Replacements in a minibinder against a recombinase family protein

The target is a recombinase family protein from Erysipelotrichales, possibly a single domain of it.

Target sequence: MEKSKVFIYCRVSSCELRNLLDYQENTLRDLVCSINMNVVAVVKEVSNGKNSYTRGMQTLIHYISSQKIDSIAVYAQIRICIFNDLYAEFQMICDKYNVEIMTISSMKELYSIRLF

Starting binder: QSEEERKRRMQRKYRYLRRKLFQLQREIQNSGRQSRRDYEKLLHIDEYLMQLVRSIEYGDFYSAEYYVYKIEKLLF

All structures and binding effects here come from computation, and none has been measured.

1. With E47L+R54L, is predicted binding tightened or loosened? Loosened, so the starting binder stays the best design so far. On the binder's second helix, Glu47 forms a salt bridge with the target's Arg79, hydrogen bonds with Ser13 and touches Leu17, while Arg54 lies against the target's Tyr23. The variant docks differently, with Leu47 on the target's Ile78 and Leu54 on Ile82 and Phe83. Leucine cannot supply glutamate's polar bonds, though either replacement could be responsible.

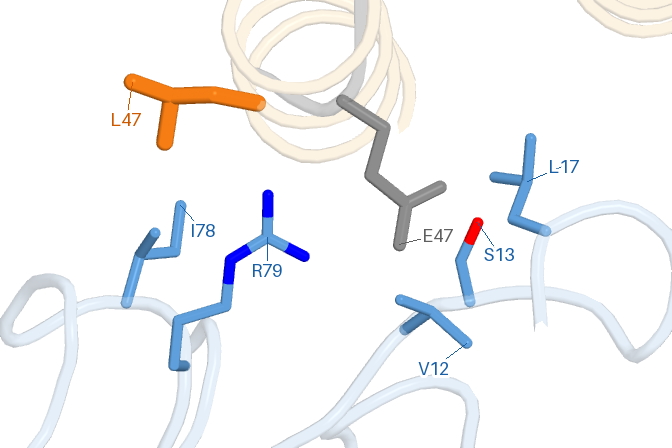
E47L near the target's Ser13, Leu17, Ile78 and Arg79, with the old side chain gray, the new one orange and target residues blue. In every panel, a dashed line is a polar contact in that particular model; the text counts only contacts that most of the models share.

2. Does the Y39F+R54M variant gain or lose predicted affinity? Neither to speak of, and it is set aside. Phe39, on the binder's second helix, covers the target's Ile82 and Phe83 just as tyrosine does, so the hydroxyl seems dispensable. Met54 keeps the contact with the target's Tyr23 and adds Leu20, suggesting that an uncharged chain can stand in for arginine.

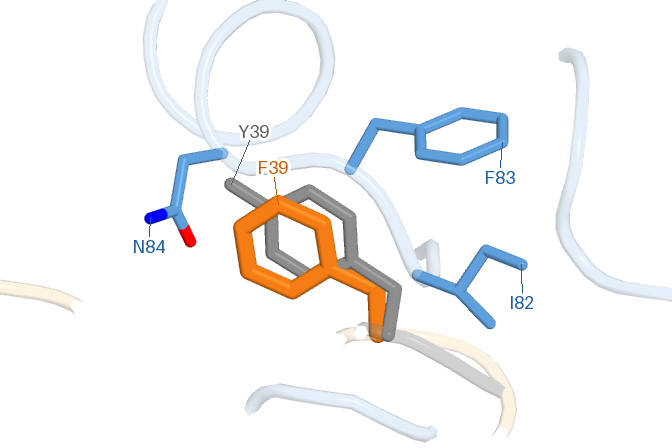
Y39F beside the target's Ile82, Phe83 and Asn84.

3. If you tried Y39M+D46S, what would you anticipate for binding? Essentially no predicted change, so neither is kept. Met39 still meets the target's Ile82 and Phe83, apparently without needing a ring. Asp46, on the binder's second helix, rests on the target's Ile78 and pairs with Arg79; serine keeps both partners, exchanging the salt bridge for a hydrogen bond. The binder's Gln29 also gains a hydrogen bond to the target's Asn84.

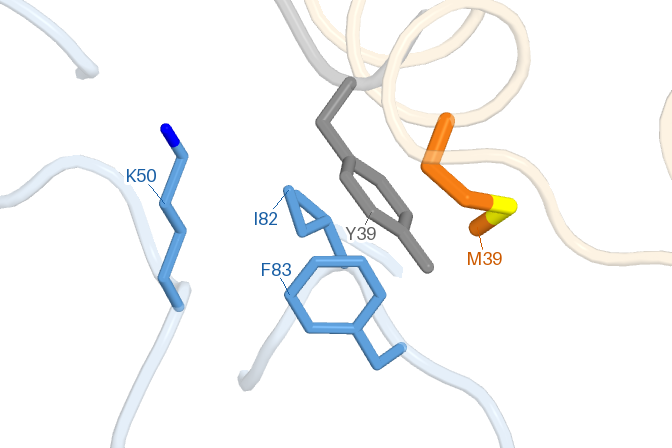
Y39M near the target's Lys50, Ile82 and Phe83.

4. Does Q29E+Q34Y tighten or loosen modelled binding? Seemingly neither, and the starting binder stays. Gln29, on the binder's first helix, leans on the target's Asn84, which Glu29 only grazes. In the binder's loop, Gln34 brushes the target's Asp85, while Tyr34 finds no lasting partner. Both original contacts look easy to spare.

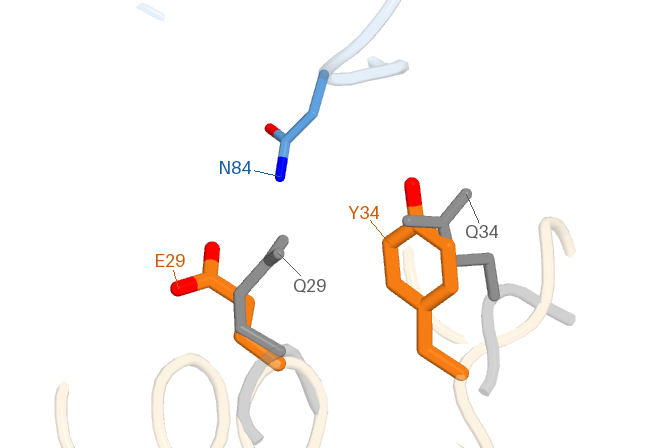
Q29E+Q34Y, with the target's Asn84 drawn.

5. Is the Q25Y+D46F variant expected to gain or lose affinity? It loses a great deal and is dropped. Gln25, on the binder's first helix, has no stable contact to give up, whereas Asp46 engages the target's Ile78 and Arg79. A bulky ring with no polar group plausibly fits badly there, but the variant has no reliable placement on the target, so that remains a guess.

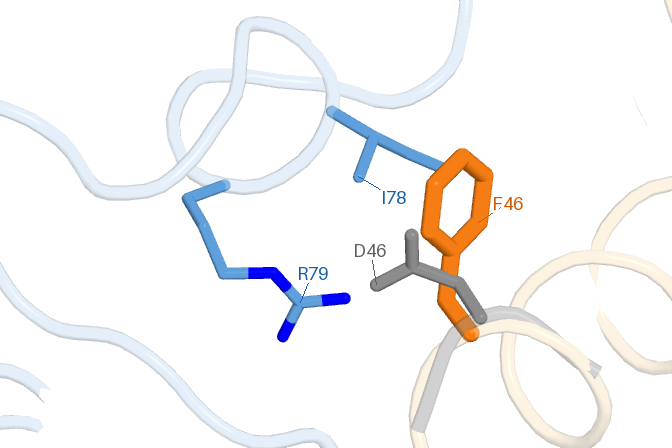
D46F laid onto the earlier design's pose, beside the target's Ile78 and Arg79.

6. What would you anticipate from L43F+D46G? A steep decline in predicted binding, so both are discarded. Leu43, on the binder's second helix, touches the target's Ser13 and Ile82. Phe43 also reaches Arg11, Asn48, Ile78 and Arg79, and its backbone hydrogen bonds to Arg79. But Gly46 loses the salt bridge and hardly meets the target, and the binder's Met50 leaves the target's Tyr23. The ring's wider reach seems not to make up for these losses.

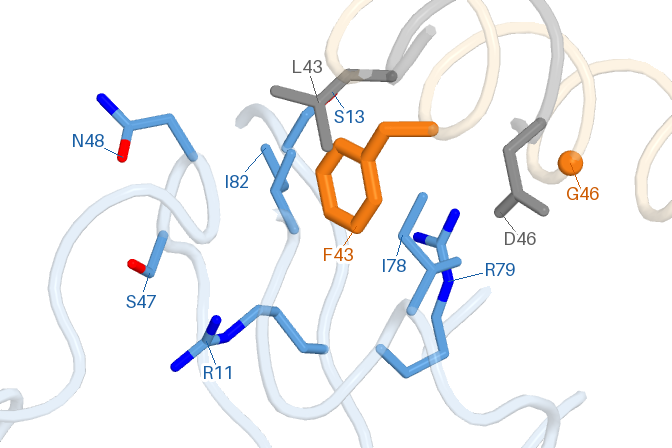
L43F+D46G among the target's Arg11, Ser13, Asn48, Ile78, Arg79 and Ile82.

7. With R18N+R54Q, is binding tightened or loosened? Loosened, by the look of the prediction, and the pair is dropped. Arg18, on the binder's first helix, only skims the target's Ala76, and Asn18 holds on to nothing. As the binder shifts, Gln54 moves to the target's Phe83 and the backbone of Asn84. Both it and the binder's Met50 abandon the target's Tyr23, which may be the costly part.

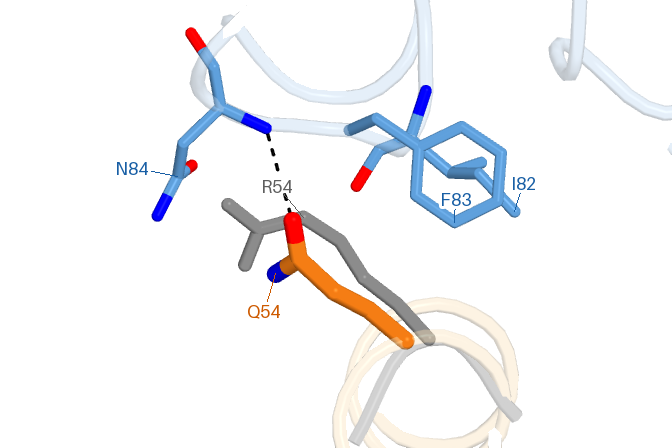
R54Q near the target's Ile82, Phe83 and Asn84.

8. Does the D46V+Q51S variant gain or lose predicted affinity? It loses heavily and is not kept. Valine cannot bond with the target's Arg79 as Asp46 does, and serine shortens Gln51, a second-helix residue lying against the target's Leu20. Either could matter, but with no dependable bound arrangement there are no new contacts to judge.

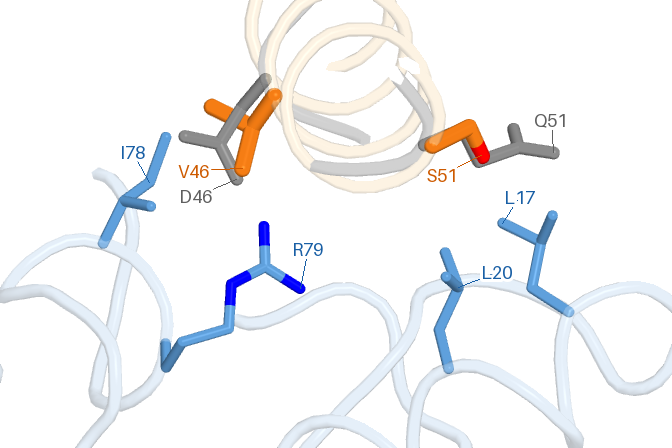
D46V+Q51S laid onto the earlier design's pose, near the target's Leu17, Leu20, Ile78 and Arg79.

9. If you tried L43Y+M50F, what would you expect of binding? Essentially no predicted change, so the starting binder remains. Met50, on the binder's second helix, nestles among the target's Leu20, Tyr23, Gln24, Tyr75 and Arg79. The variant docks differently: Tyr43 takes over most of that site and hydrogen bonds to Arg79, while Phe50 moves to the target's Arg11, Ser13, Asn48, Ile78, Arg79 and Ile82. The positions roughly trade places, perhaps compensating because both sites stay filled.

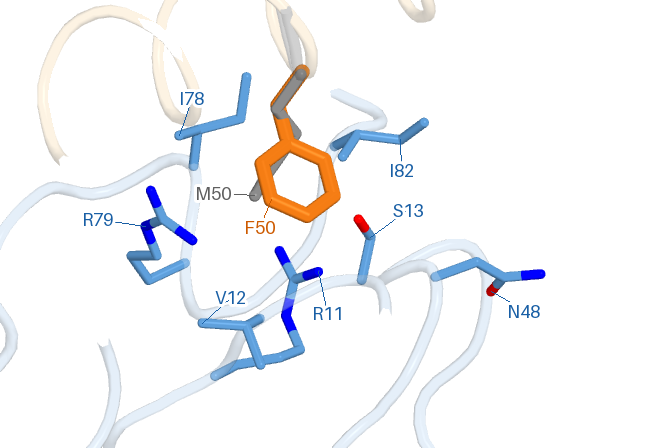
M50F among the target's Arg11, Ser13, Asn48, Ile78, Arg79 and Ile82.

10. Is modelled binding tightened or loosened by L43Y+R54N? Loosened, and the variant is set aside. The binder again changes orientation, with Tyr43 against the target's Tyr23, Gln24, Tyr75 and Arg79. Asn54 gives up Tyr23 and only brushes the target's Ile82, Phe83 and Asn84. This arrangement may suffer for lack of the broad contact that the binder's Phe50 provides in the previous variant.

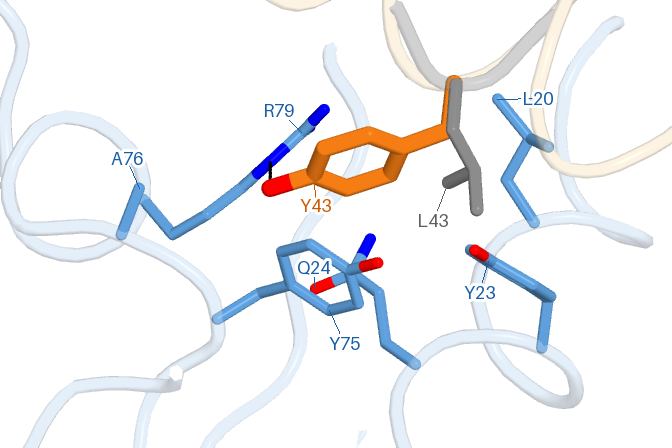
L43Y near the target's Leu20, Tyr23, Gln24, Tyr75 and Arg79.

11. Does Q29N+E47Q gain or lose predicted affinity? Neither, and it is not adopted. In a different pose, the binder's Asn29 hydrogen bonds to the target's Asn19 instead of touching Asn84. Gln47 lies on the target's Ile78 and Arg79, without the salt bridge or the bonds to Ser13. Glutamate may therefore help specify the original pose without being essential to predicted strength.

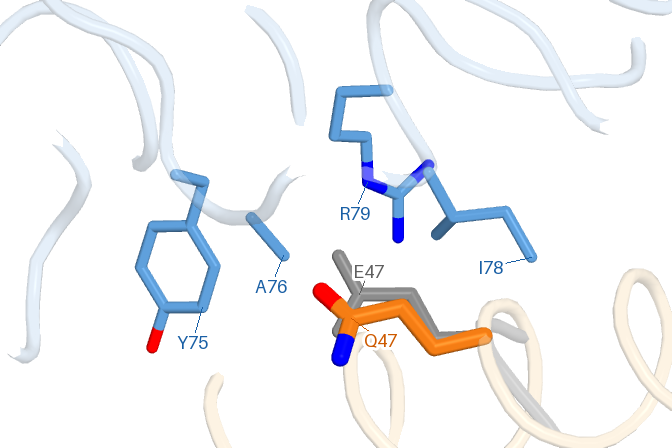
E47Q beside the target's Tyr75, Ala76, Ile78 and Arg79.

12. What outcome would you anticipate from Q34G+D46T? Much the same predicted binding, so neither is carried forward. Gly34 loses only a faint touch on the target's Asp85. Thr46, like serine, rests on the target's Ile78 and hydrogen bonds to Arg79. Similarly shaped valine belongs to a much weaker variant, suggesting that the polar group matters, although the accompanying replacements differ.

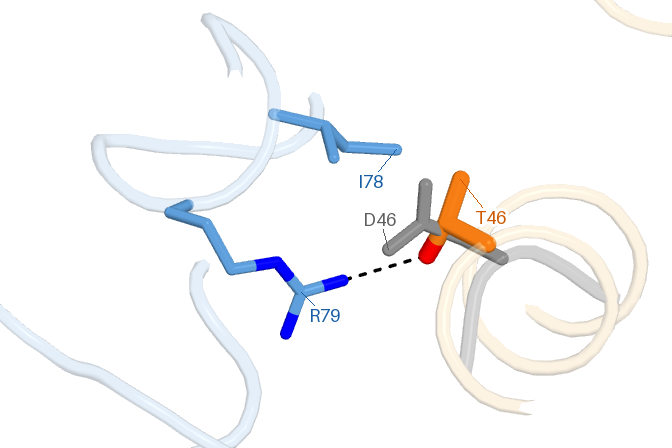
D46T beside the target's Ile78 and Arg79.

13. With Q29Y+S35T, is predicted binding tightened or loosened? Tightened, and this becomes the best design so far, carrying both replacements forward. The binder's Tyr29 lies against the target's Asn84, as glutamine does, while neither serine nor threonine at loop position 35 makes a lasting contact. The ring may offer a broader surface, but the contacts do not explain the gain or say which replacement supplies it.

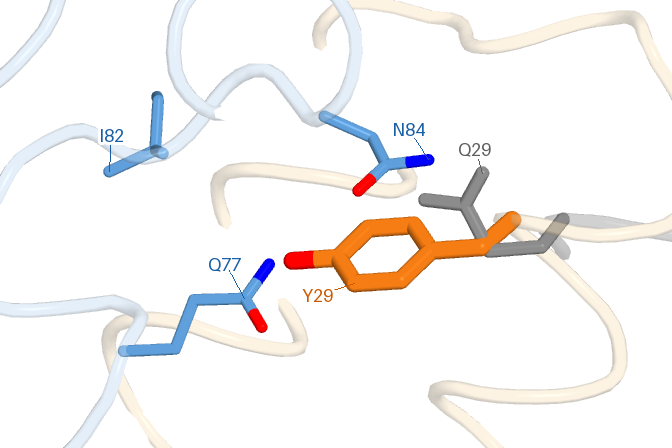
Q29Y near the target's Gln77, Ile82 and Asn84.

14. Does the L43F+R54Q variant gain or lose predicted affinity against the best design so far? It loses a lot and is discarded. The binder docks differently, with Phe43 in the site otherwise held by its Met50. Gln54 leaves the target's Tyr23 and hydrogen bonds to Asn84 and the backbone of Ile82. Those new bonds apparently cannot repay the loss of the original arrangement.

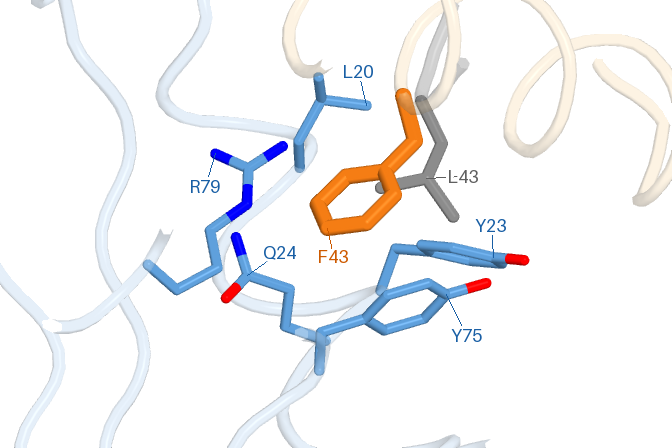
L43F among the target's Leu20, Tyr23, Gln24, Tyr75 and Arg79.

15. If you tried M50I+R54I, what would you anticipate? A large decline in predicted binding, so neither is kept. The pose changes, and both positions leave the patch around the target's Tyr23: Ile50 meets the target's Ile78 and Ile82, and Ile54 meets only Ile82. Isoleucine branches close to the backbone and may fit poorly where flexible Met50 reaches in, though the two effects cannot be separated.

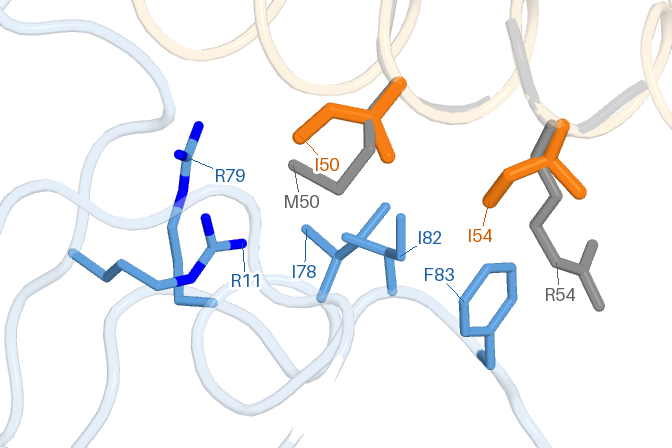
M50I+R54I near the target's Arg11, Ile78, Arg79, Ile82 and Phe83.

16. Does L43D+R54V tighten or loosen modelled binding? It tightens it, and both replacements join the best design so far. Asp43 still touches the target's Ile82, but now forms salt bridges with Arg11 and Arg79, and its backbone hydrogen bonds to Arg79. Val54 stays on the target's Tyr23, although the binder's Glu57 loses its hydrogen bond and contact there. A carboxylate between two arginines is a persuasive explanation, but valine may share the credit.

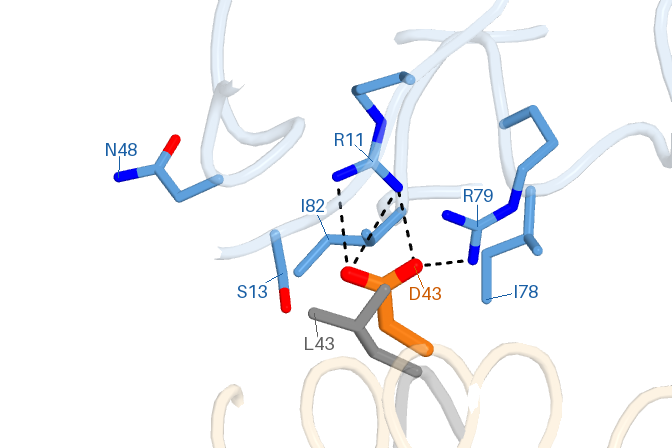
L43D among the target's Arg11, Ser13, Asn48, Ile78, Arg79 and Ile82.

17. Is the Q25L+M50L variant predicted to gain or lose affinity? It loses substantially and is dropped. The binder's Leu50 keeps the target's Leu20, Tyr23, Gln24 and Tyr75 but no longer reaches Arg79, so methionine's length may matter. That seems a small change for so large a fall. Leu25, like glutamine, has no stable target contact, yet an indirect effect is possible, since both variants replacing Gln25 fare badly.

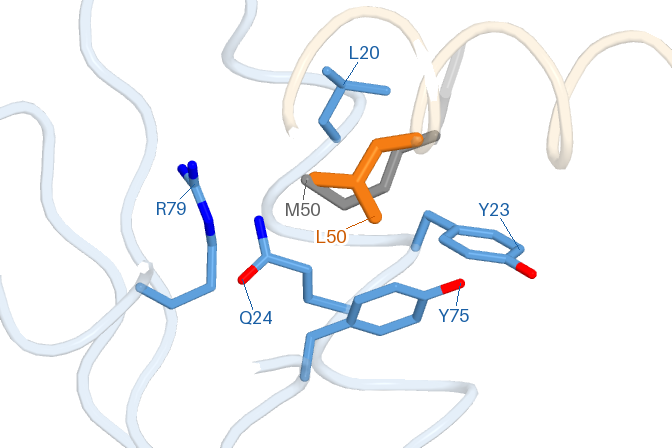
M50L among the target's Leu20, Tyr23, Gln24, Tyr75 and Arg79.

The best design overall is variant 16, carrying Q29Y+S35T+L43D+R54V. It is predicted to bind far better than the starting binder, with a confidently modelled interface.

Final binder: QSEEERKRRMQRKYRYLRRKLFQLQREIYNSGRQTRRDYEKLDHIDEYLMQLVVSIEYGDFYSAEYYVYKIEKLLF

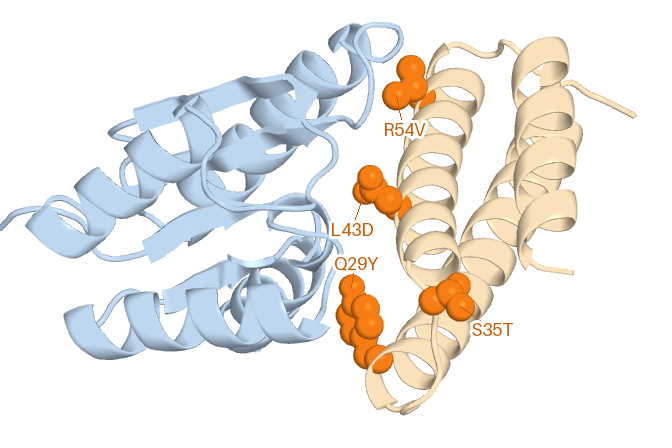
The whole final complex, with the target pale blue, the binder pale orange and side chains that differ from the start as orange spheres.

The predictions favor a second helix that presents acids to the target's arginines. The binder's Asp43 pairs with Arg11 and Arg79, while Asp46 and Glu47 also engage Arg79, and Glu47 bonds to Ser13. Serine or threonine is tolerated at 46. Nearby, the binder's Glu40 pairs with the target's Lys50.

On either side, they favor nonpolar contact. The binder's Met50 fills the site lined by the target's Leu20, Tyr23, Gln24, Tyr75 and Arg79, supported by Gln51 on Leu20 and by Val53 and Val54 on Tyr23. At the other end, tyrosine, phenylalanine or methionine at binder position 39 covers the target's Ile82 and Phe83, with the binder's Arg36 on Phe83 and Tyr29 on Asn84.

Because every replacement comes paired with another, the cautions are tentative. The predictions disfavor phenylalanine at binder position 43, side chains unable to hydrogen bond at 46, leucine or isoleucine at 50, and changes that pull position 54 away from the target's Tyr23.